# Designing a minibinder against the bacterial ribonuclease P protein

The target was the protein component of bacterial ribonuclease P.

Target sequence: MSVFRSTLRAHSEFRRVYSAKTRVFRNGLVFYYRKTAGLVFRFAISVPKRFGKAVERNKVRRRLKEIVRTSDSLPEMTEVVFGVSTKCAELSYARLKLACDWAFEKMSKDKCR

Starting binder sequence: DEEEEDETVFDYYRAVLLSSPIGAARFRRAVRRARTRREAVRRLFSVLKRLEESGLLYFFGPFEQ

A model of the two together, with the target as the first chain:
């Protein structure tokens, strides 16, 4: 069964993610994550207003959603917030995808002991 | 590597905090007191957490999800 994808929406859901104090980073993205007992990958994308104009913010959001939708490497039992720094504005889609896939692999290994 | 992480996290926290007047004031104070980028990042995380707990700012932004 493929990994089911869902979005984080409630304030309390975001709070528990950043309260886990676990993060990885790659190429201008900061991935705040929390391992869960749930069976789905849940995510949200945070693009600060100072990242750029609405068009630019919507563009990077769409790219990240596409990467998540099409990824073969989503970490199971994980909630993630994608923190988008201004350094991402210069990255191509291919570089964003590589950063995301790398981070997904790191989060997957968090369970391995 | 650690320097790259600190810069990326710093840039993200800066972008979040500078999106509001109270966040901007707290950002400037925290950065002024820090001697290193790592210390700045640590102080900025505490600022974000405190503002979120007070209802004055969403850590990940209440504006776009």
């Amino acid at each position: 069964m493929s990994v089911f994808r869902s979005t984080l929406r409630a304030h309390s859901e975001f709070r528990r993610v950043y309260s886990a104090k676990t993060r990885v980073f790659r190429n201008g993205l900061v991935f705040y994550y929390r391992k869960t007992a749930g069976l789905v990958f849940r995510f949200a994308i945070s693009v600060p207003k100072r990242f750029g104009k609405a068009v630019e913010r919507n563009k990077v959001r769409r790219r990240l959603k596409e990467i998540v939708r099409t990824s073969d490497s989503l970490p199971e039992m994980t909630e993630v917030v994608f923190g988008v720094s201004t350094k991402c504005a210069e990255l191509s889609y291919a570089r964003l995808k590589l950063a995301c896939d790398w981070a997904f692999e790191k989060m997957s290994k968090d369970k391995c002991r | 590597d650690e320097e790259e992480e600190d810069e990326t996290v710093f840039d993200y926290y800066r972008a979040v905090l500078l999106s509001s007047p109270i966040g901007a004031a707290r950002f400037r104070r925290a950065v002024r007191r820090a001697r290193t980028r790592r210390e700045a990042v640590r102080r900025l995380f505490s600022v974000l957490k405190r503002l979120e707990e007070s209802g004055l700012l969403y850590f990940f932004g209440p504006f776009e999800q």

All structures and outcomes here were computed, and none was tested by experiment.

1. With the parent (the best design so far) as the baseline, Y12P lowered predicted affinity. Tyr12, in the binder's first helix, had rested against target Tyr32, Pro48 and Gly83 through Ser85, and hydrogen-bonded to Ser46. The variant could not be placed reliably. Proline lacks both the aromatic ring and the hydroxyl, and may also have distorted the helix.

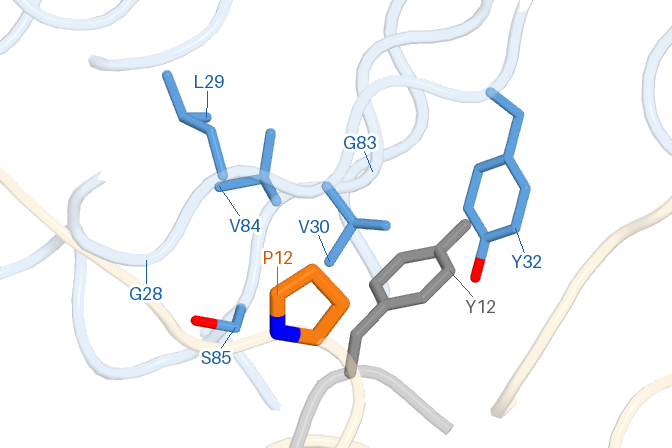
Y12P on the parent's pose near target Val30, Tyr32 and Ser85, with the old side chain gray, the new one orange and target residues blue. These views use one predicted model apiece and draw its polar contacts as dashes; only those that persist from model to model count as bonds in the text.

2. E64Y left predicted affinity about as it was. Glu64, in the binder's terminal loop, had lain against target Arg61. Tyrosine can also lie against arginine, but the variant's placement was too uncertain to show whether it did. The parent was retained.

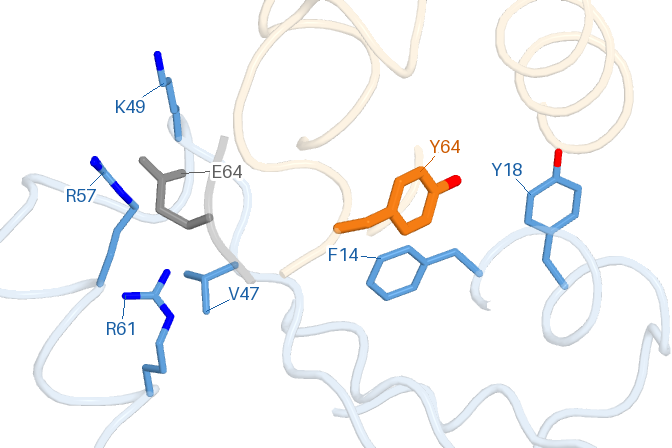
E64Y on the parent's pose, with target Lys49, Arg57 and Arg61.

3. The V41D variant was scored against the parent, and its predicted binding was worse. Val41, in the binder's third helix, had only grazed target Arg23, and no dependable pose emerged for the variant. So faint a contact explains little, although aspartate is a poor helix former and may have unsettled the binder itself.

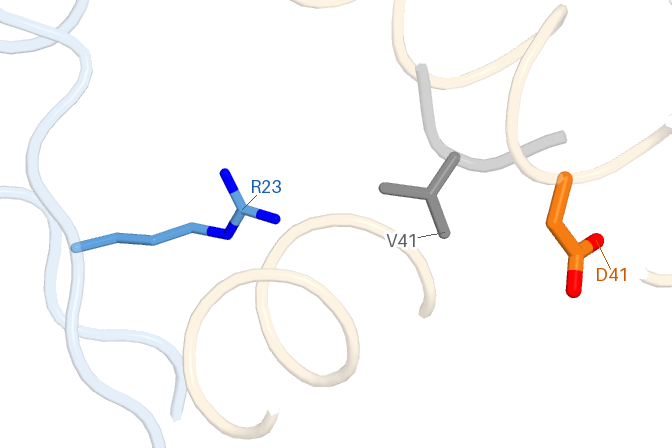
V41D on the parent's pose, with target Arg23.

4. In the model, F60D appeared to leave the binder worse at binding. Binder Phe60 had nestled among target Phe14, Tyr18, Tyr32 and Val81, with its backbone hydrogen-bonded to Ser46. The variant's position was unresolved. A small, charged aspartate probably could not replace a ring in such hydrophobic surroundings.

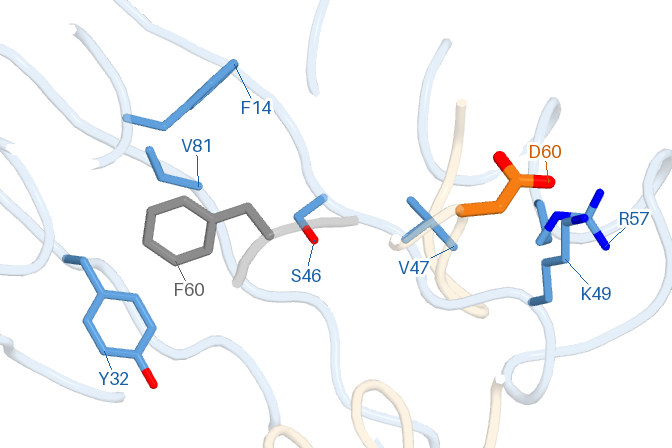
F60D on the parent's pose, with target Phe14, Tyr32, Ser46 and Val81.

5. The A15G variant was predicted to be a stronger binder and became the new parent. Ala15, in the binder's first helix, had pressed against target Pro48, whereas glycine only brushed Pro48 and Arg50. Glycine usually costs helix stability, but removing the methyl group may have let neighboring residues settle better. The contacts alone did not establish the reason.

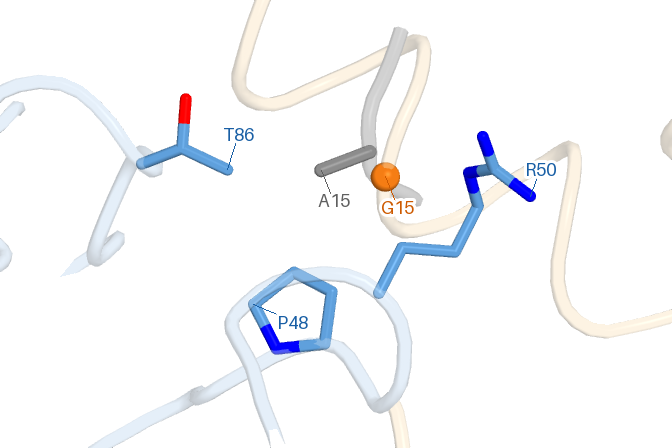
A15G with target Pro48, Arg50 and Thr86.

6. Relative to the new parent, Y12Q sharply lowered predicted affinity. Binder Tyr12 had still covered the target surface around Tyr32, Pro48 and Val84 and hydrogen-bonded to Ser46, but the variant had no trustworthy pose. Glutamine suits helices and can form hydrogen bonds, so this result, together with Y12P, suggested that the broad ring mattered.

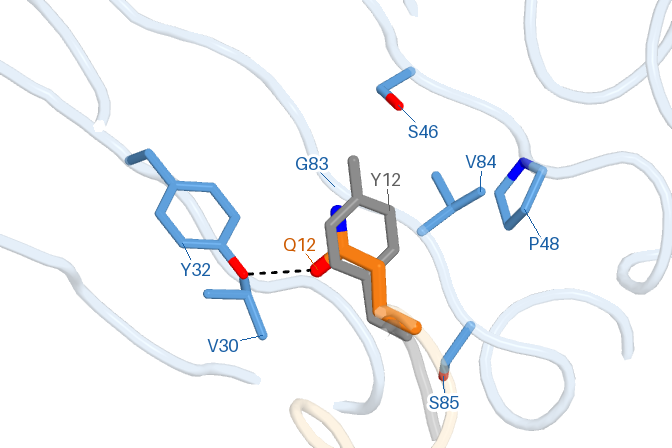
Y12Q with target Tyr32, Ser46, Pro48 and Val84.

7. F45L weakened predicted affinity. Phe45, in the binder's third helix, had leaned on target Tyr18 and Lys21, and the model could not settle on a placement with leucine. Although still hydrophobic, leucine lacks the flat aromatic face that probably suited both a tyrosine ring and a lysine side chain.

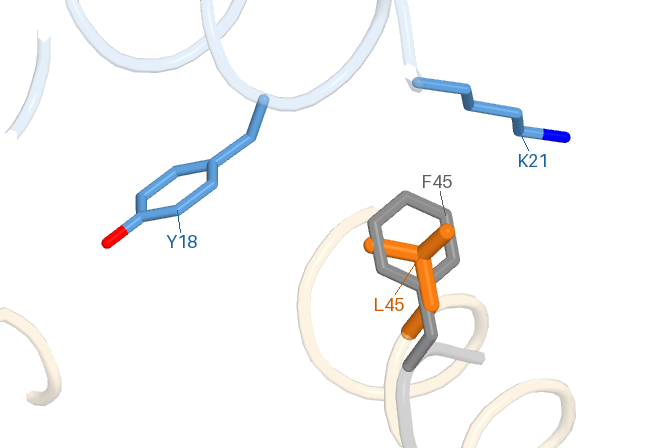
F45L with target Tyr18 and Lys21.

8. When Q65L was compared with the parent, its predicted binding was much worse. Gln65, the binder's C-terminal residue, had touched target Thr7 and made a backbone hydrogen bond to Lys65. The variant's pose was uncertain. Leucine could in principle keep that bond, so the size of the loss was unexplained, though this site may prefer a polar side chain.

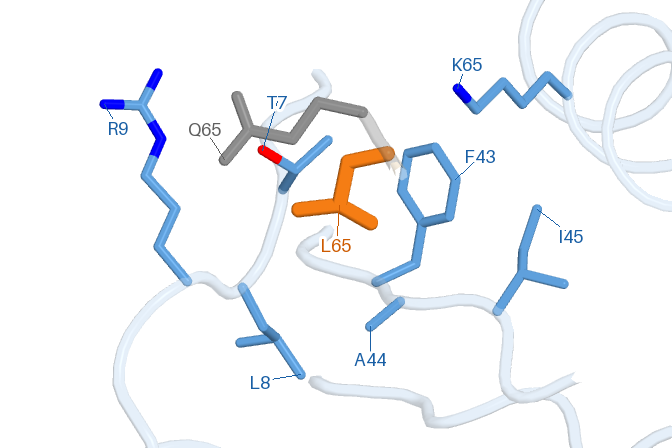
Q65L with target Thr7, Arg9 and Lys65.

9. V9W appeared, in the model, to leave the binder far worse at binding. Val9, in the binder's first helix, had fitted against target Arg23 and Val30. No reliable arrangement was found with tryptophan, whose large double ring probably overfilled the space and crowded the helix away from the target.

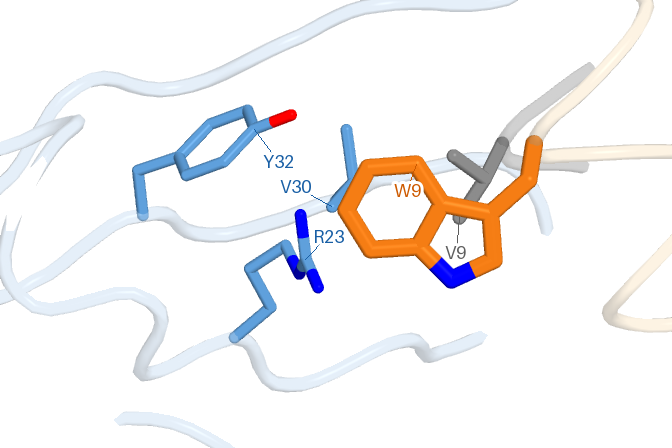
V9W with target Arg23, Val30 and Tyr32.

10. The D11T variant was predicted to be a much weaker binder than the parent. Binder Asp11 had sat against target Ser85 and Thr86, hydrogen-bonding to both the backbone and the side chain of Thr86. The variant was not placed with confidence. Threonine is polar, but its lone hydroxyl probably could not reproduce the bonds of a carboxylate.

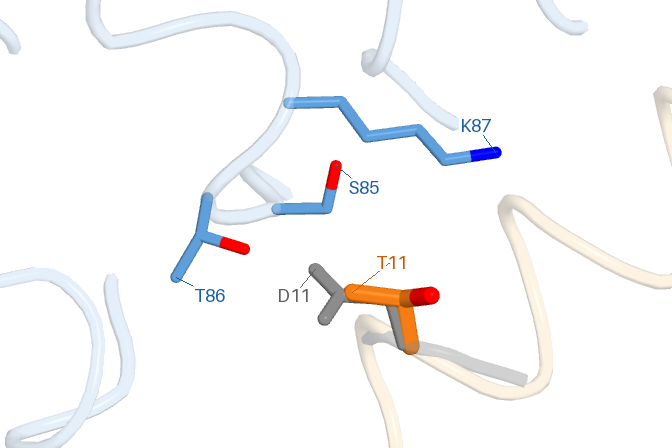
D11T with target Ser85, Thr86 and Lys87.

11. Against the parent, E53Y lowered predicted affinity. Glu53, in the binder's third helix, had been at the edge of contact with target Arg15. Tyrosine made fuller contact with that arginine, and binder Glu64 gained a salt bridge to target Arg57. These gains did not explain the decline, which may have reflected the loss of negative charge near a basic surface.

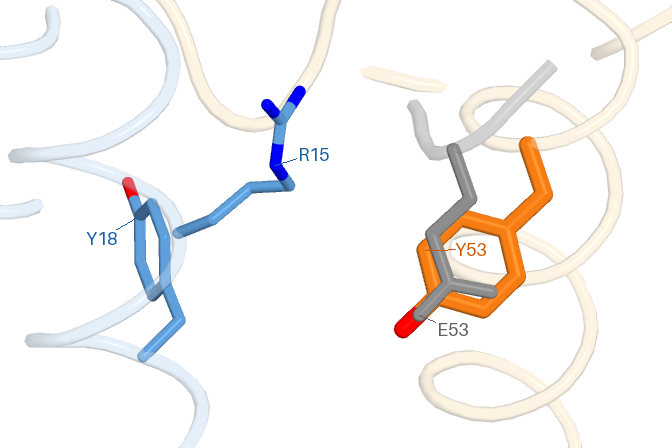
E53Y with target Arg15 and Tyr18.

12. F45K greatly weakened predicted affinity. The ring of binder Phe45, which had met target Tyr18 and Lys21, was gone, and the variant's pose could not be trusted. Lysine would also bring positive charge close to Lys21, which may explain why it fared worse than leucine had.

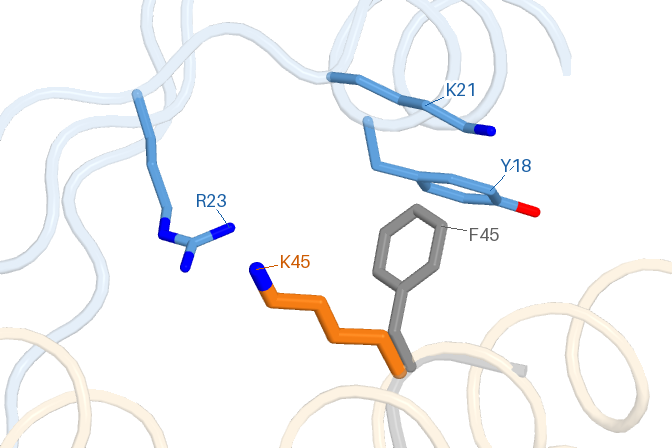
F45K on the parent's pose, with target Tyr18, Lys21 and Arg23.

13. The F60R variant was assessed against the parent, and its computed binding was worse. Binder Phe60 had occupied the patch formed by target Phe14, Tyr18, Tyr32 and Val81, while the variant lacked a well-defined pose. With both charges now disfavored here, the likely requirement was an uncharged, hydrophobic side chain.

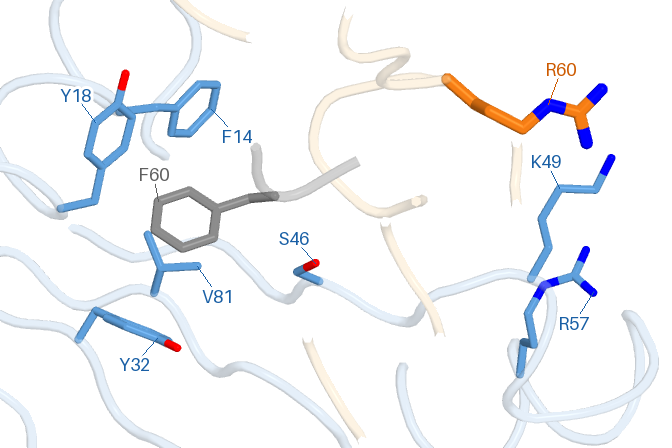
F60R on the parent's pose, with target Phe14, Tyr18, Tyr32 and Val81.

14. In the model, E5R left the binder markedly worse at binding. Glu5, early in the binder's first helix, had formed a salt bridge with target Arg23 and rested on Phe25. The variant could not be located reliably on the target. Reversing the charge probably turned attraction to Arg23 into repulsion.

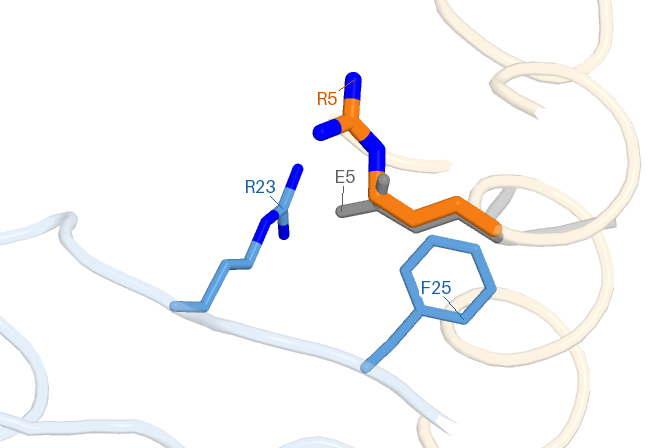
E5R with target Arg23 and Phe25.

15. The E4N variant was predicted to bind more weakly than the parent. Binder Glu4 had lain along target Phe25, and the variant's contacts were uncertain. Asparagine is shorter, neutral and less suited to a helix, and any of these differences might have contributed.

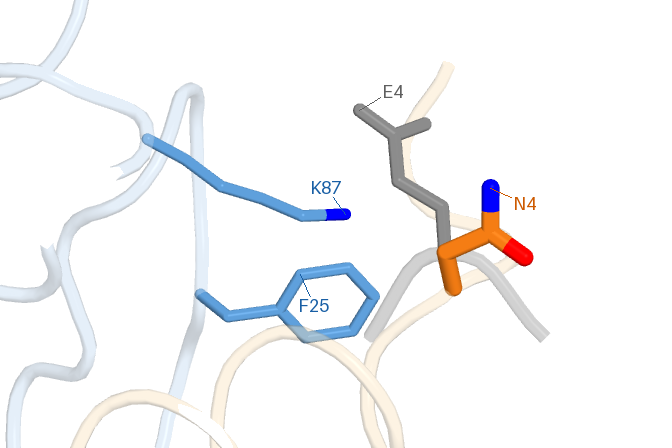
E4N with target Phe25 and Lys87.

16. With the parent as the baseline, R42E greatly raised predicted affinity, and this variant became the parent, carrying A15G with it. Neither arginine nor glutamate at this position in the binder's third helix made steady contact with the target. Elsewhere, binder Glu64 gained a salt bridge to target Arg57, and binder Gln65 a hydrogen bond to target Arg9. The same salt bridge had appeared with E53Y, so it was unlikely to be the whole explanation. A more negative binder may simply have suited this arginine- and lysine-rich target.

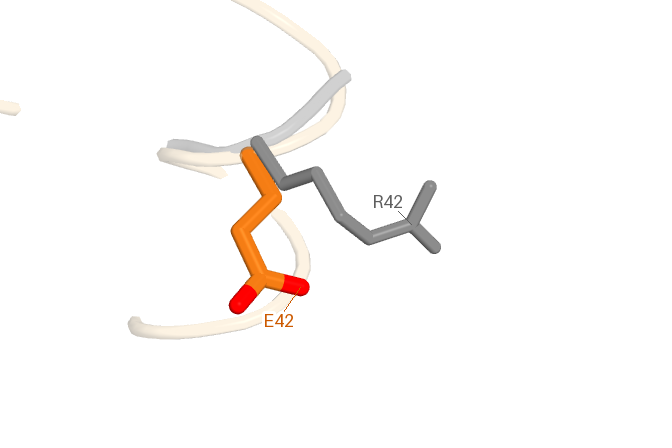
R42E, with no target residue close enough to be drawn.

17. K49I severely weakened predicted affinity. Lys49, in the binder's third helix, had lain against target Tyr18, while isoleucine only skimmed Tyr18 and Ser19. Binder Phe60 lost its contact with target Tyr32 and its backbone bond to Ser46, and binder Glu52 left Tyr18. New contacts from binder Tyr12 to target Tyr18, and from binder Glu52 and Glu53 to target Arg15, evidently did not compensate. Lysine's reach probably mattered more than the benefit of removing a positive charge.

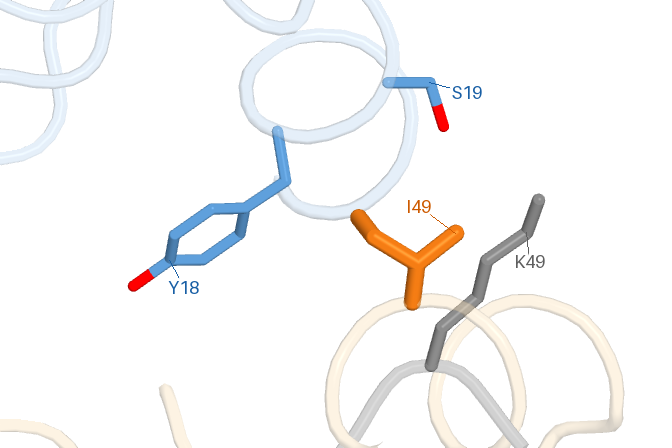
K49I with target Tyr18 and Ser19.

18. Scored against the parent, T8A was predicted to bind far worse. Thr8, in the binder's first helix, had touched target Phe25 and Gly28, but alanine reached only Phe25. In the terminal loop, binder Phe63 also lost contact with target Ala44, Ile45 and Val81. Threonine's extra bulk may have helped to seat the binder as a whole.

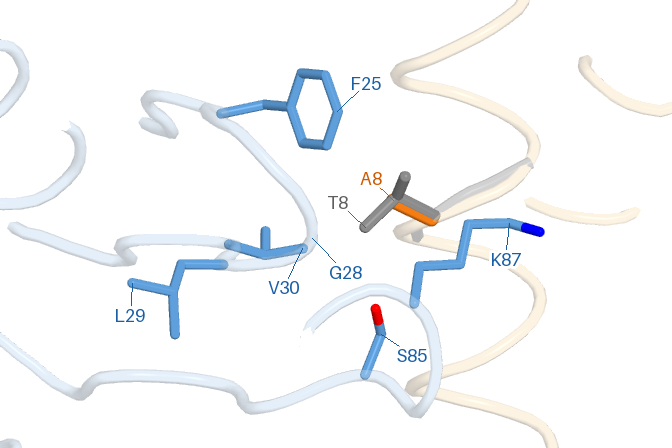
T8A with target Phe25, Gly28 and Val30.

19. In the model, E52L appeared to leave the binder much worse at binding. Glu52, in the binder's third helix, had hydrogen-bonded to target His11 and touched Tyr18. Leucine kept only the Tyr18 contact, and the pose shifted. Binder Tyr12 and Leu48 gained contacts with target Tyr18, and binder Arg14 with target Arg50. However, binder Lys49 and Phe60 came away from Tyr18, and binder Val16 from target Pro48. The bond to His11 had probably helped to hold the binder in register.

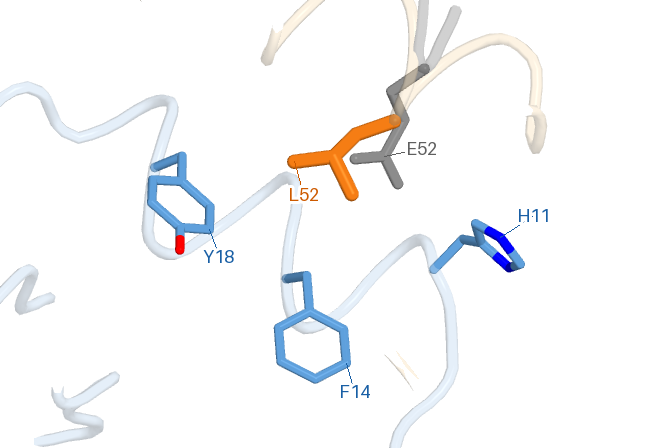
E52L with target His11, Phe14 and Tyr18.

The best design carried A15G and R42E. It was predicted to bind far better than the starting design, and its interface was modelled with confidence.

Final binder sequence: DEEEEDETVFDYYRGVLLSSPIGAARFRRAVRRARTRREAVERLFSVLKRLEESGLLYFFGPFEQ

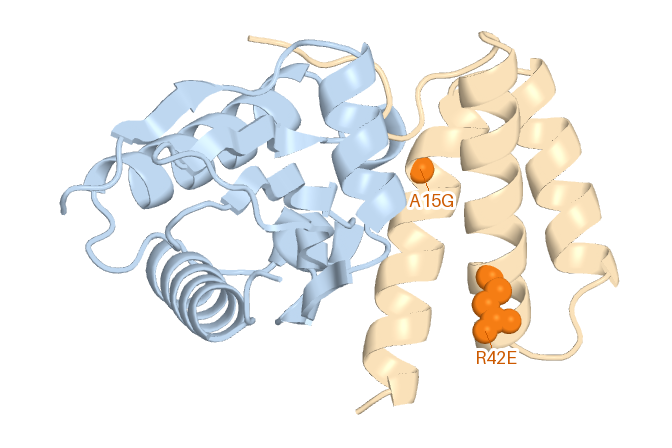
The final complex, with the target pale blue, the binder pale orange and the side chains that differ from the start as orange spheres.

For this target, the predictions favored aromatic anchors on the binder: Tyr12 against target Tyr32, Ser46 and Pro48; Phe45 against target Tyr18 and Lys21; and Phe60 among target Phe14, Tyr18, Tyr32 and Val81. Binder Tyr13 and Phe63 also contributed contacts, but were never substituted.

Around these anchors, the predictions favored carboxylates with defined partners: binder Glu5 with target Arg23, Asp11 with target Thr86, and Glu52 with target His11. They also favored keeping binder Glu4, Glu53 and the polar Gln65, with the long Lys49 lying against target Tyr18. Along the binder's first helix, size appeared to matter, with threonine preferred at position 8, compact valine at 9 and glycine at 15. Away from direct contact, glutamate was strongly preferred to arginine at 42.

The predictions disfavored removing the anchor rings, overfilling position 9, trading hydrogen-bonding side chains for leucine, and placing positive charge beside the target's basic residues. Negative charge was not a general remedy, since aspartate at binder positions 41 and 60 lowered predicted affinity.